Interviewer: How does a small protein grip a helical surface where charged and polar side chains sit among greasy ones? That is the problem at this site on dTDP-glucose pyrophosphorylase from Lactobacillaceae.

The target sequence is: MDKVILDPNILRKYTLNKYIEAERKNRYIAADLKRKATAYARDVFLQAITYNVSFSWPTKLKFDWYLPDRRIDPDNWTFTQKFIFDGMQRAQIGKRVFLDNDNVKNIKGFDHDFYVDKENPRLEIYEMEVVHEI

The starting 70-residue minibinder is: QKPGRMQERLYQKFQRQKKEVKTMTKEEKKKAAEEWRKQLREELKKDMKELSEEEIEEVAEGFVSILMLQ

Predicted starting complex, target first:
């Protein structure tokens, strides 16, 4: 296991448009949405620690989205990266934390690619090689 | 970064449980999650002895939370 897997059917509750809608209703709804999204991501990365899955920081990250349909635009999906990084930082067992800080020192970049897979919708996150140009 | 034998077994077991609970009612899912939580706690106590009881409970609650979202 060299990747972490999240569920787009869960993440769709926390897209950019969902967050904007919540903010416009009231701050407590928006705060609750943020809390739930972060908690889901944290629990996934806590599992990753339990499975002895980790990334070697610094790294570049790859996000491969296998979406259930094409109804939600890519920029809505990529917004959830905010909660995913927050979740990584909150995922801790003892002194083991998945990501200590989501800064440029640790995260050298990220790419997102989008596919459709109705039978097995998933987000796969893994390390990418950092390429140095000559 | 390779998972050991225990981690691979736990991963596969949880993937099966996630698939099984998708077809359950909310009440059935809750019962399955609590039973799975009990089993996970025992496995962690045995296999990951460096974890405190508090840490074991936190891990178990995280797994249960994901099952309930299925």

Designer: All structures and binding outcomes here are computed, with no measurement to confirm them. Our first template, the design we compare against, lays its third helix along target Asp43, Gln47 and Thr50, while its first helix meets target Tyr51.

Interviewer: True or false: changing binder Leu51→Glu, Val59→Pro and Phe63→Tyr makes little difference to binding.

Designer: False; predicted binding deteriorates sharply, and no reliable pose emerges. In the template, Leu51 and Val59 cover target Ile93, and Phe63 lies against target Gln47, Thr50 and Tyr51. Proline may disrupt helix 3, and glutamate is a poor partner for isoleucine.

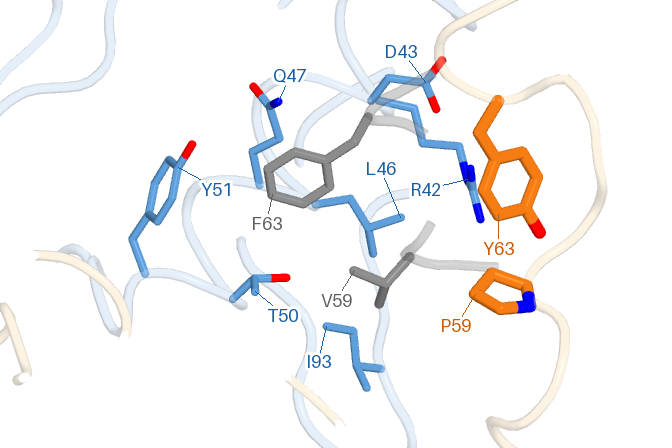
Phe63→Tyr and Val59→Pro overlaid on the template's pose near target Gln47, Thr50, Tyr51 and Ile93, with old side chains gray, new ones orange and target residues blue. These views use one predicted model apiece and draw its polar contacts as dashes; the text follows the consensus of the predictions, so the two can differ.

Interviewer: Is binding impaired by Tyr11→Ser, Met48→Asn and Ile66→Tyr?

Designer: Yes, badly, in the prediction. Ser11 gives up the ring's contacts with target Met1 and Tyr51. Tyr66 hydrogen-bonds to target Asp43 but leaves Val44 and Gln47, and the binder shifts. Loop residue Asn48 bonds to target Thr50 and Arg96, yet the new bonds apparently cannot repay the lost packing.

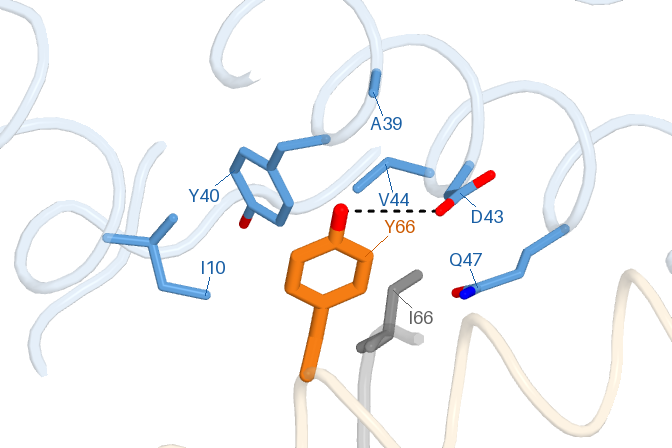
Ile66→Tyr beside target Ile10, Tyr40, Asp43, Val44 and Gln47.

Interviewer: Would Gln7→Ser, Leu44→Ile and Phe63→Tyr make the binder better?

Designer: Probably not; it looks unchanged, so the template stays. Tyr63 keeps its ring against target Gln47 and Tyr51 and adds a hydrogen bond to Thr50. Ser7 stays on target Tyr51, and position 44 was marginal anyway. Tyrosine at 63 seems tolerated, which points to the other changes in the first step.

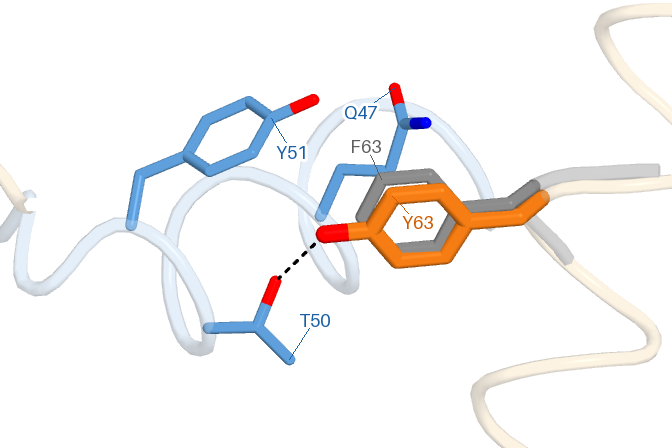
Phe63→Tyr among target Gln47, Thr50 and Tyr51.

Interviewer: Rank Phe14→Tyr, Glu58→Tyr and Ser65→Val against the template: which binds more strongly?

Designer: The template, as modelled. On helix 3, Tyr58 trades the salt bridge with target Arg42 for contact with Leu46, and Val65 cannot hydrogen-bond to target Asp43 as serine does. Tyr14 moves from target Gln47 to Asp7 as the pose shifts. Losing two polar anchors plausibly costs the most.

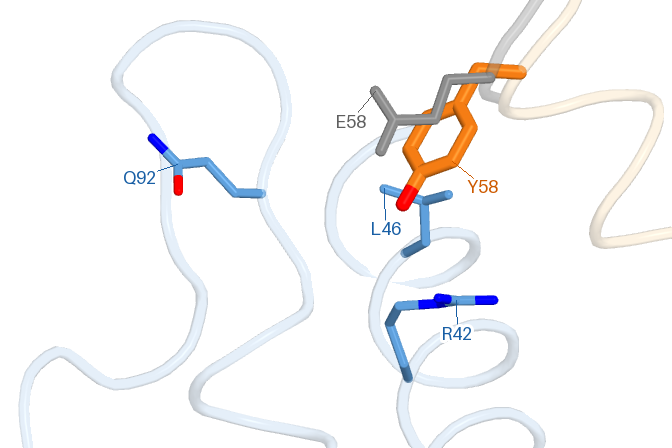
Glu58→Tyr near target Arg42, Leu46 and Gln92.

Interviewer: True or false: Gln7→Val, Leu44→Lys, Leu51→Ile and Val59→Glu hardly alter binding.

Designer: False; computed binding falls steeply, leaving no trustworthy pose. Val59 normally nestles against target Thr50 and Ile93, where burying a charge could be expensive, though any of the four changes may contribute.

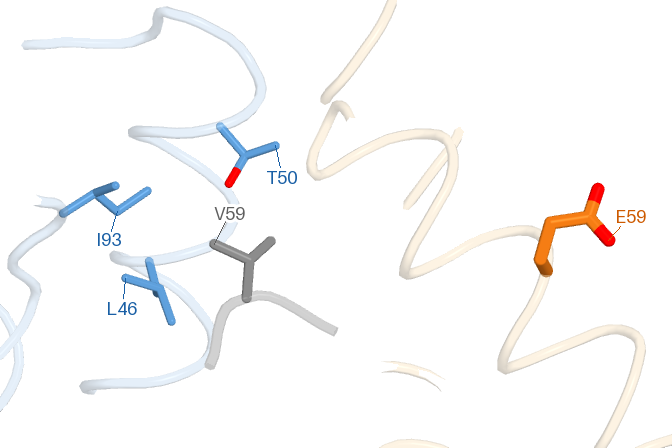
Val59→Glu overlaid on the template's pose near target Leu46, Thr50 and Ile93.

Interviewer: Do Gln1→Asn, Leu51→Ala and Leu69→Pro impair binding?

Designer: Yes, the predicted loss is large. Asn1 gains a bond to the backbone of target Met1, but Ala51 scarcely reaches target Ile93, and Pro69 gives up most of leucine's hold on target Ile10 and Tyr40. The pose moves, perhaps because packing thins near both ends of helix 3.

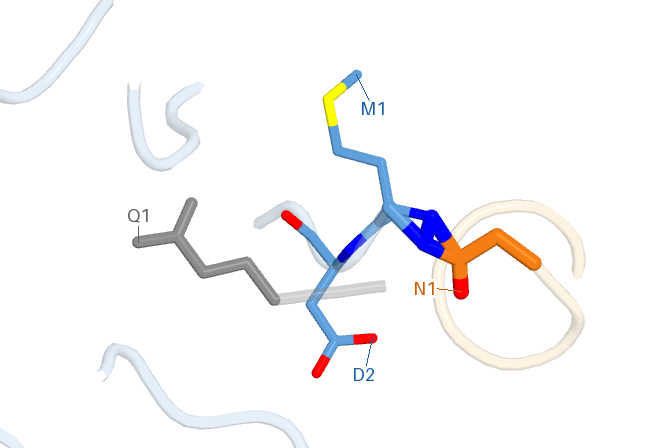
Gln1→Asn beside target Met1 and Asp2, with the template overlaid on the new pose.

Interviewer: Would Gly4→Gln, Glu34→Ala, Gly62→Ala and Ser65→Asn improve the binder?

Designer: Probably, yes; this becomes the template. Gly62 only grazes target Asp43, whereas alanine's methyl rests against both Asp43 and Leu46 and should also steady helix 3. Asn65 preserves the hydrogen bond to target Asp43. Positions 4 and 34 make no lasting contact, so Ala62 is the likeliest contributor, though it isn't tested alone.

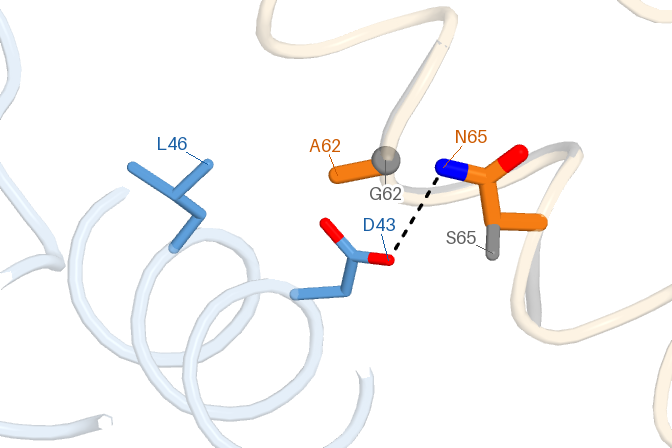
Gly62→Ala and Ser65→Asn beside target Asp43 and Leu46.

Interviewer: Which binds more strongly, that template or a variant with Glu58→Asp, Phe63→Asn and Ile66→Val?

Designer: The template, by a wide predicted margin. Asp58 still pairs with target Arg42, and Val66 keeps isoleucine's partners. Asn63 hydrogen-bonds to target Gln47 and Thr50 but no longer covers Tyr51. I infer that nonpolar bulk matters more at 63 than hydrogen bonds.

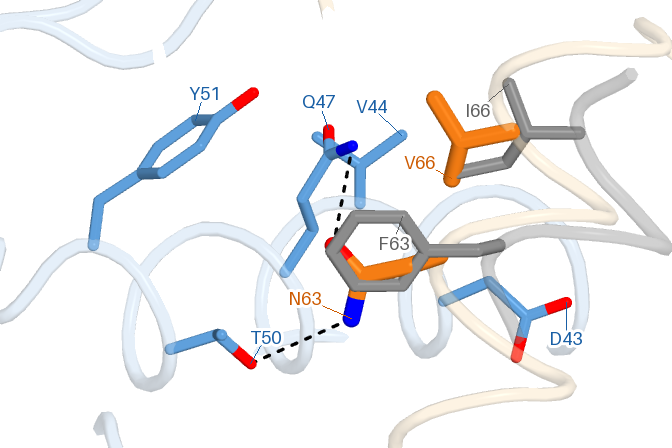
Phe63→Asn and Ile66→Val along target Asp43, Val44, Gln47, Thr50 and Tyr51.

Interviewer: True or false: Arg5→Gly, Val59→Thr and Phe63→Met leave binding much as it is.

Designer: False; predicted binding improves, and all three carry forward. Thr59 is shaped like valine, and although it leaves target Ile93, its hydroxyl bonds to Thr50. Flexible Met63 still covers target Gln47 and Tyr51, while position 5 stays out of contact. The pose also shifts, bringing binder Met6 onto target Tyr51, so the credit is hard to divide.

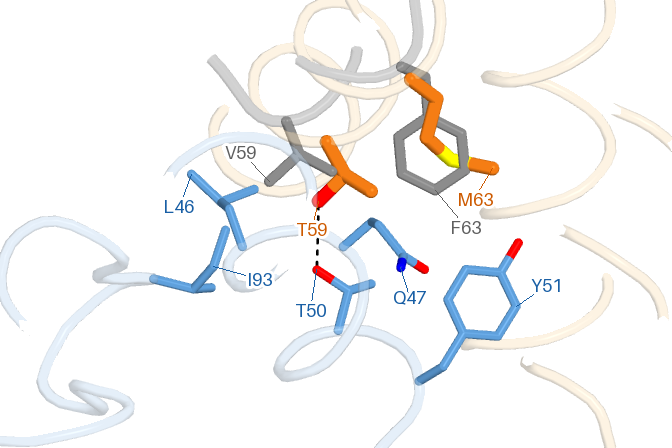
Val59→Thr and Phe63→Met near target Gln47, Thr50, Tyr51 and Ile93.

Interviewer: Is binding impaired by Gln1→Ser, Gln7→Pro and Leu69→Met?

Designer: Not at all; it's predicted to be enhanced, making this the template. Met69 exchanges target Ile10 for Tyr14, keeps Tyr40, and bonds through its backbone to Lys13. Ser1 hydrogen-bonds to target Asn120. Pro7 loses glutamine's bond to target Gln47, but in the shifted pose binder Gln4 engages target Asp2 and Lys3. Better anchoring at both ends may explain the gain.

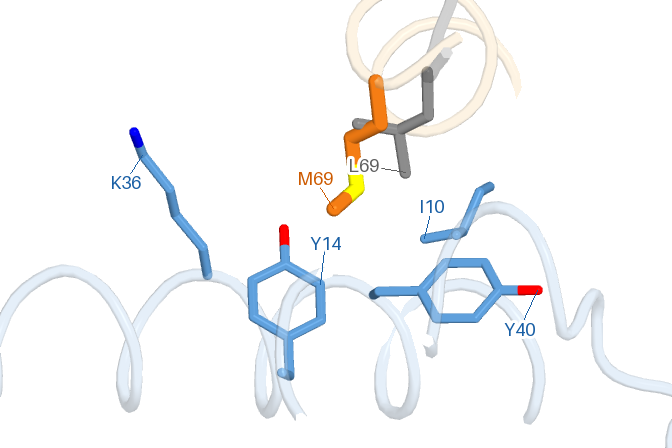
Leu69→Met among target Ile10, Tyr14, Lys36 and Tyr40.

Interviewer: Would Met48→Asn, Glu54→Tyr and Asn65→Tyr make it better?

Designer: Probably not; it looks far worse and finds no dependable pose. In the template, Met48 lies on target Thr50 and Tyr51, Glu54 on Ile93, and Asn65 bonds to Asp43. Asparagine may be too short and polar at 48, and a ring too bulky at 65.

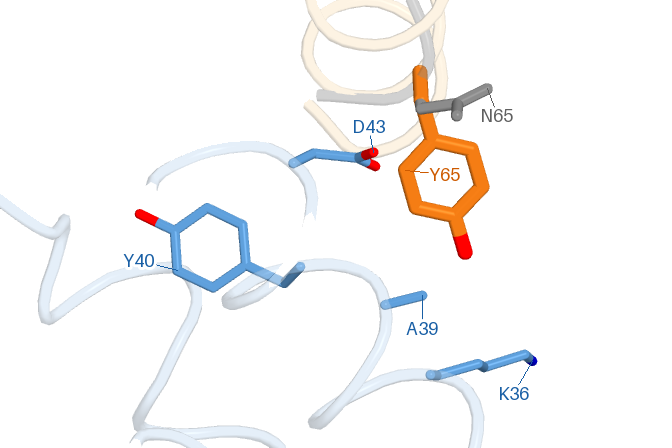
Asn65→Tyr overlaid on the template's pose near target Lys36, Tyr40 and Asp43.

Interviewer: How do Met6→Val, Leu10→Ile, Glu54→His and Met63→Ile rank against the template?

Designer: The template appears much stronger, and the variant's placement is uncertain. Met6 and Leu10 press on target Tyr51, and Met63 on Gln47. Their replacements remain greasy but branch next to the backbone, so shape may be the problem. His54, replacing a contact with target Ile93, could also matter.

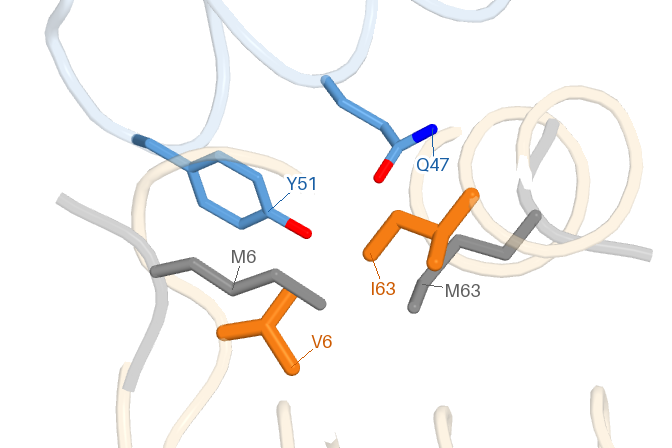
Met63→Ile and Met6→Val overlaid on the template's pose beside target Gln47 and Tyr51.

Interviewer: True or false: Pro3→Ile, Glu55→Leu, Glu58→Ala and Ala62→Leu have little effect on binding.

Designer: False; modelled binding deteriorates greatly, with no convincing pose. Removing the two glutamates rules out their salt bridges to target Arg96 and Arg42. Leucine may also overfill the space that Ala62 occupies against target Asp43.

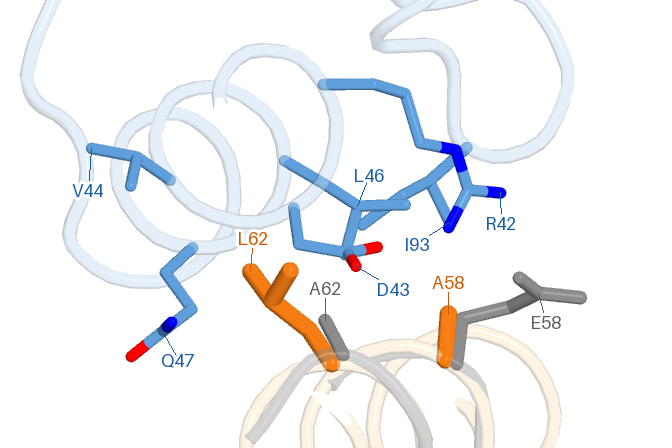
Ala62→Leu and Glu58→Ala overlaid on the template's pose near target Arg42, Asp43 and Leu46.

Interviewer: Does binding suffer with Lys2→Glu, Glu58→Tyr and Asn65→Tyr?

Designer: Yes, severely in the prediction, and again the pose is unresolved. Lys2 only brushes target Ile5, so I suspect the tyrosines. One removes the charge facing target Arg42, and the other replaces a compact partner for Asp43.

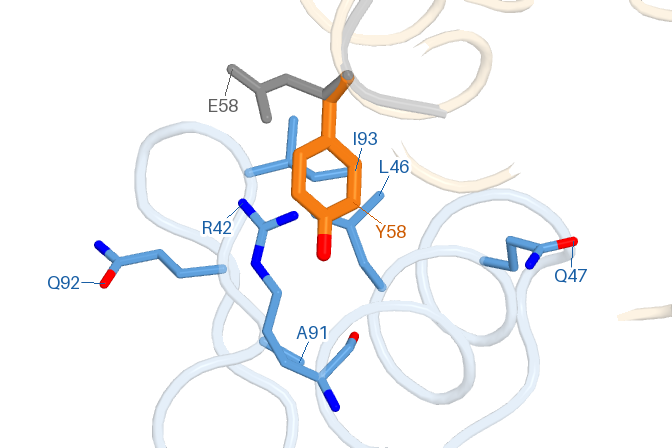
Glu58→Tyr overlaid on the template's pose near target Arg42, Leu46 and Ile93.

Interviewer: Would Leu10→Ile, Thr23→Lys and Thr59→Ala help?

Designer: Probably not; it looks much worse. Ala59 still touches target Thr50 but cannot hydrogen-bond to it, and Ile10 draws back from target Tyr51. Position 23 makes no steady contact. Two neighboring holds on the target weaken together, which may explain the drop.

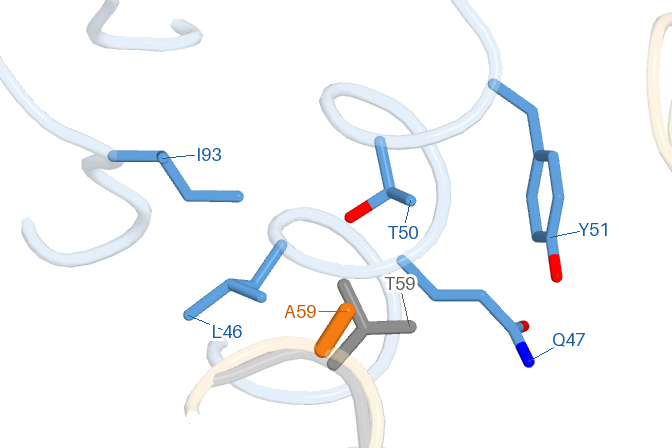
Thr59→Ala near target Leu46, Gln47, Thr50 and Ile93.

Interviewer: Rank Glu55→Asp, Glu58→Asp and Ile66→Val against the template.

Designer: The template is expected to bind more strongly. Each side chain loses one carbon. The aspartates keep their charge but lose the salt bridges to target Arg96 and Arg42, and Val66 retains target Tyr40 but loses Asp43. Reach seems important in this pose, although Asp58 does meet target Arg42 in an earlier variant.

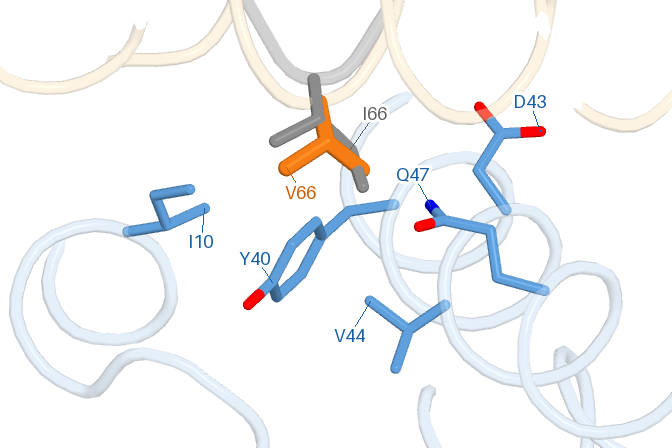
Ile66→Val near target Tyr40, Asp43 and Val44.

Interviewer: Which design comes out best overall?

Designer: The template from the tenth step, with a confidently modelled interface and far better predicted binding than the start. It carries Gln1→Ser, Gly4→Gln, Arg5→Gly, Gln7→Pro, Glu34→Ala, Val59→Thr, Gly62→Ala, Phe63→Met, Ser65→Asn and Leu69→Met.

Its sequence is: SKPQGMPERLYQKFQRQKKEVKTMTKEEKKKAAAEWRKQLREELKKDMKELSEEEIEETAEAMVNILMMQ

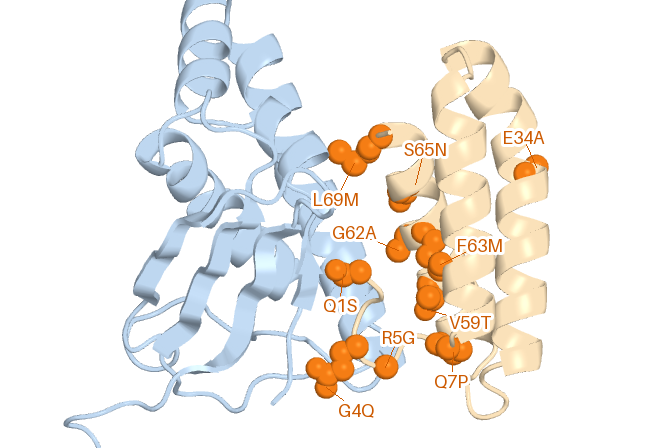
The final complex, with the target pale blue, the binder pale orange and side chains that differ from the start as orange spheres.

Interviewer: So what does this target want from a binder?

Designer: The predictions favor an intact third helix with glutamates at 55 and 58 reaching target Arg96 and Arg42, threonine at 59 bonding to Thr50, and alanine at 62 with a compact hydrogen-bond donor at 65 against Asp43. They favor methionine at binder position 63 over target Gln47, and Ile66 and Met69 against target Tyr40. Binder Met6, Leu10 and Met48 cover target Tyr51, while polar residues at 1 and 4 hold the chain's tip.

Because changes come in groups, the individual preferences remain inferences. Still, the predictions argue against proline in helix 3, charge at 59, bulk at 62 or 65, shorter acids at 55 and 58, and giving up nonpolar packing merely to gain hydrogen bonds.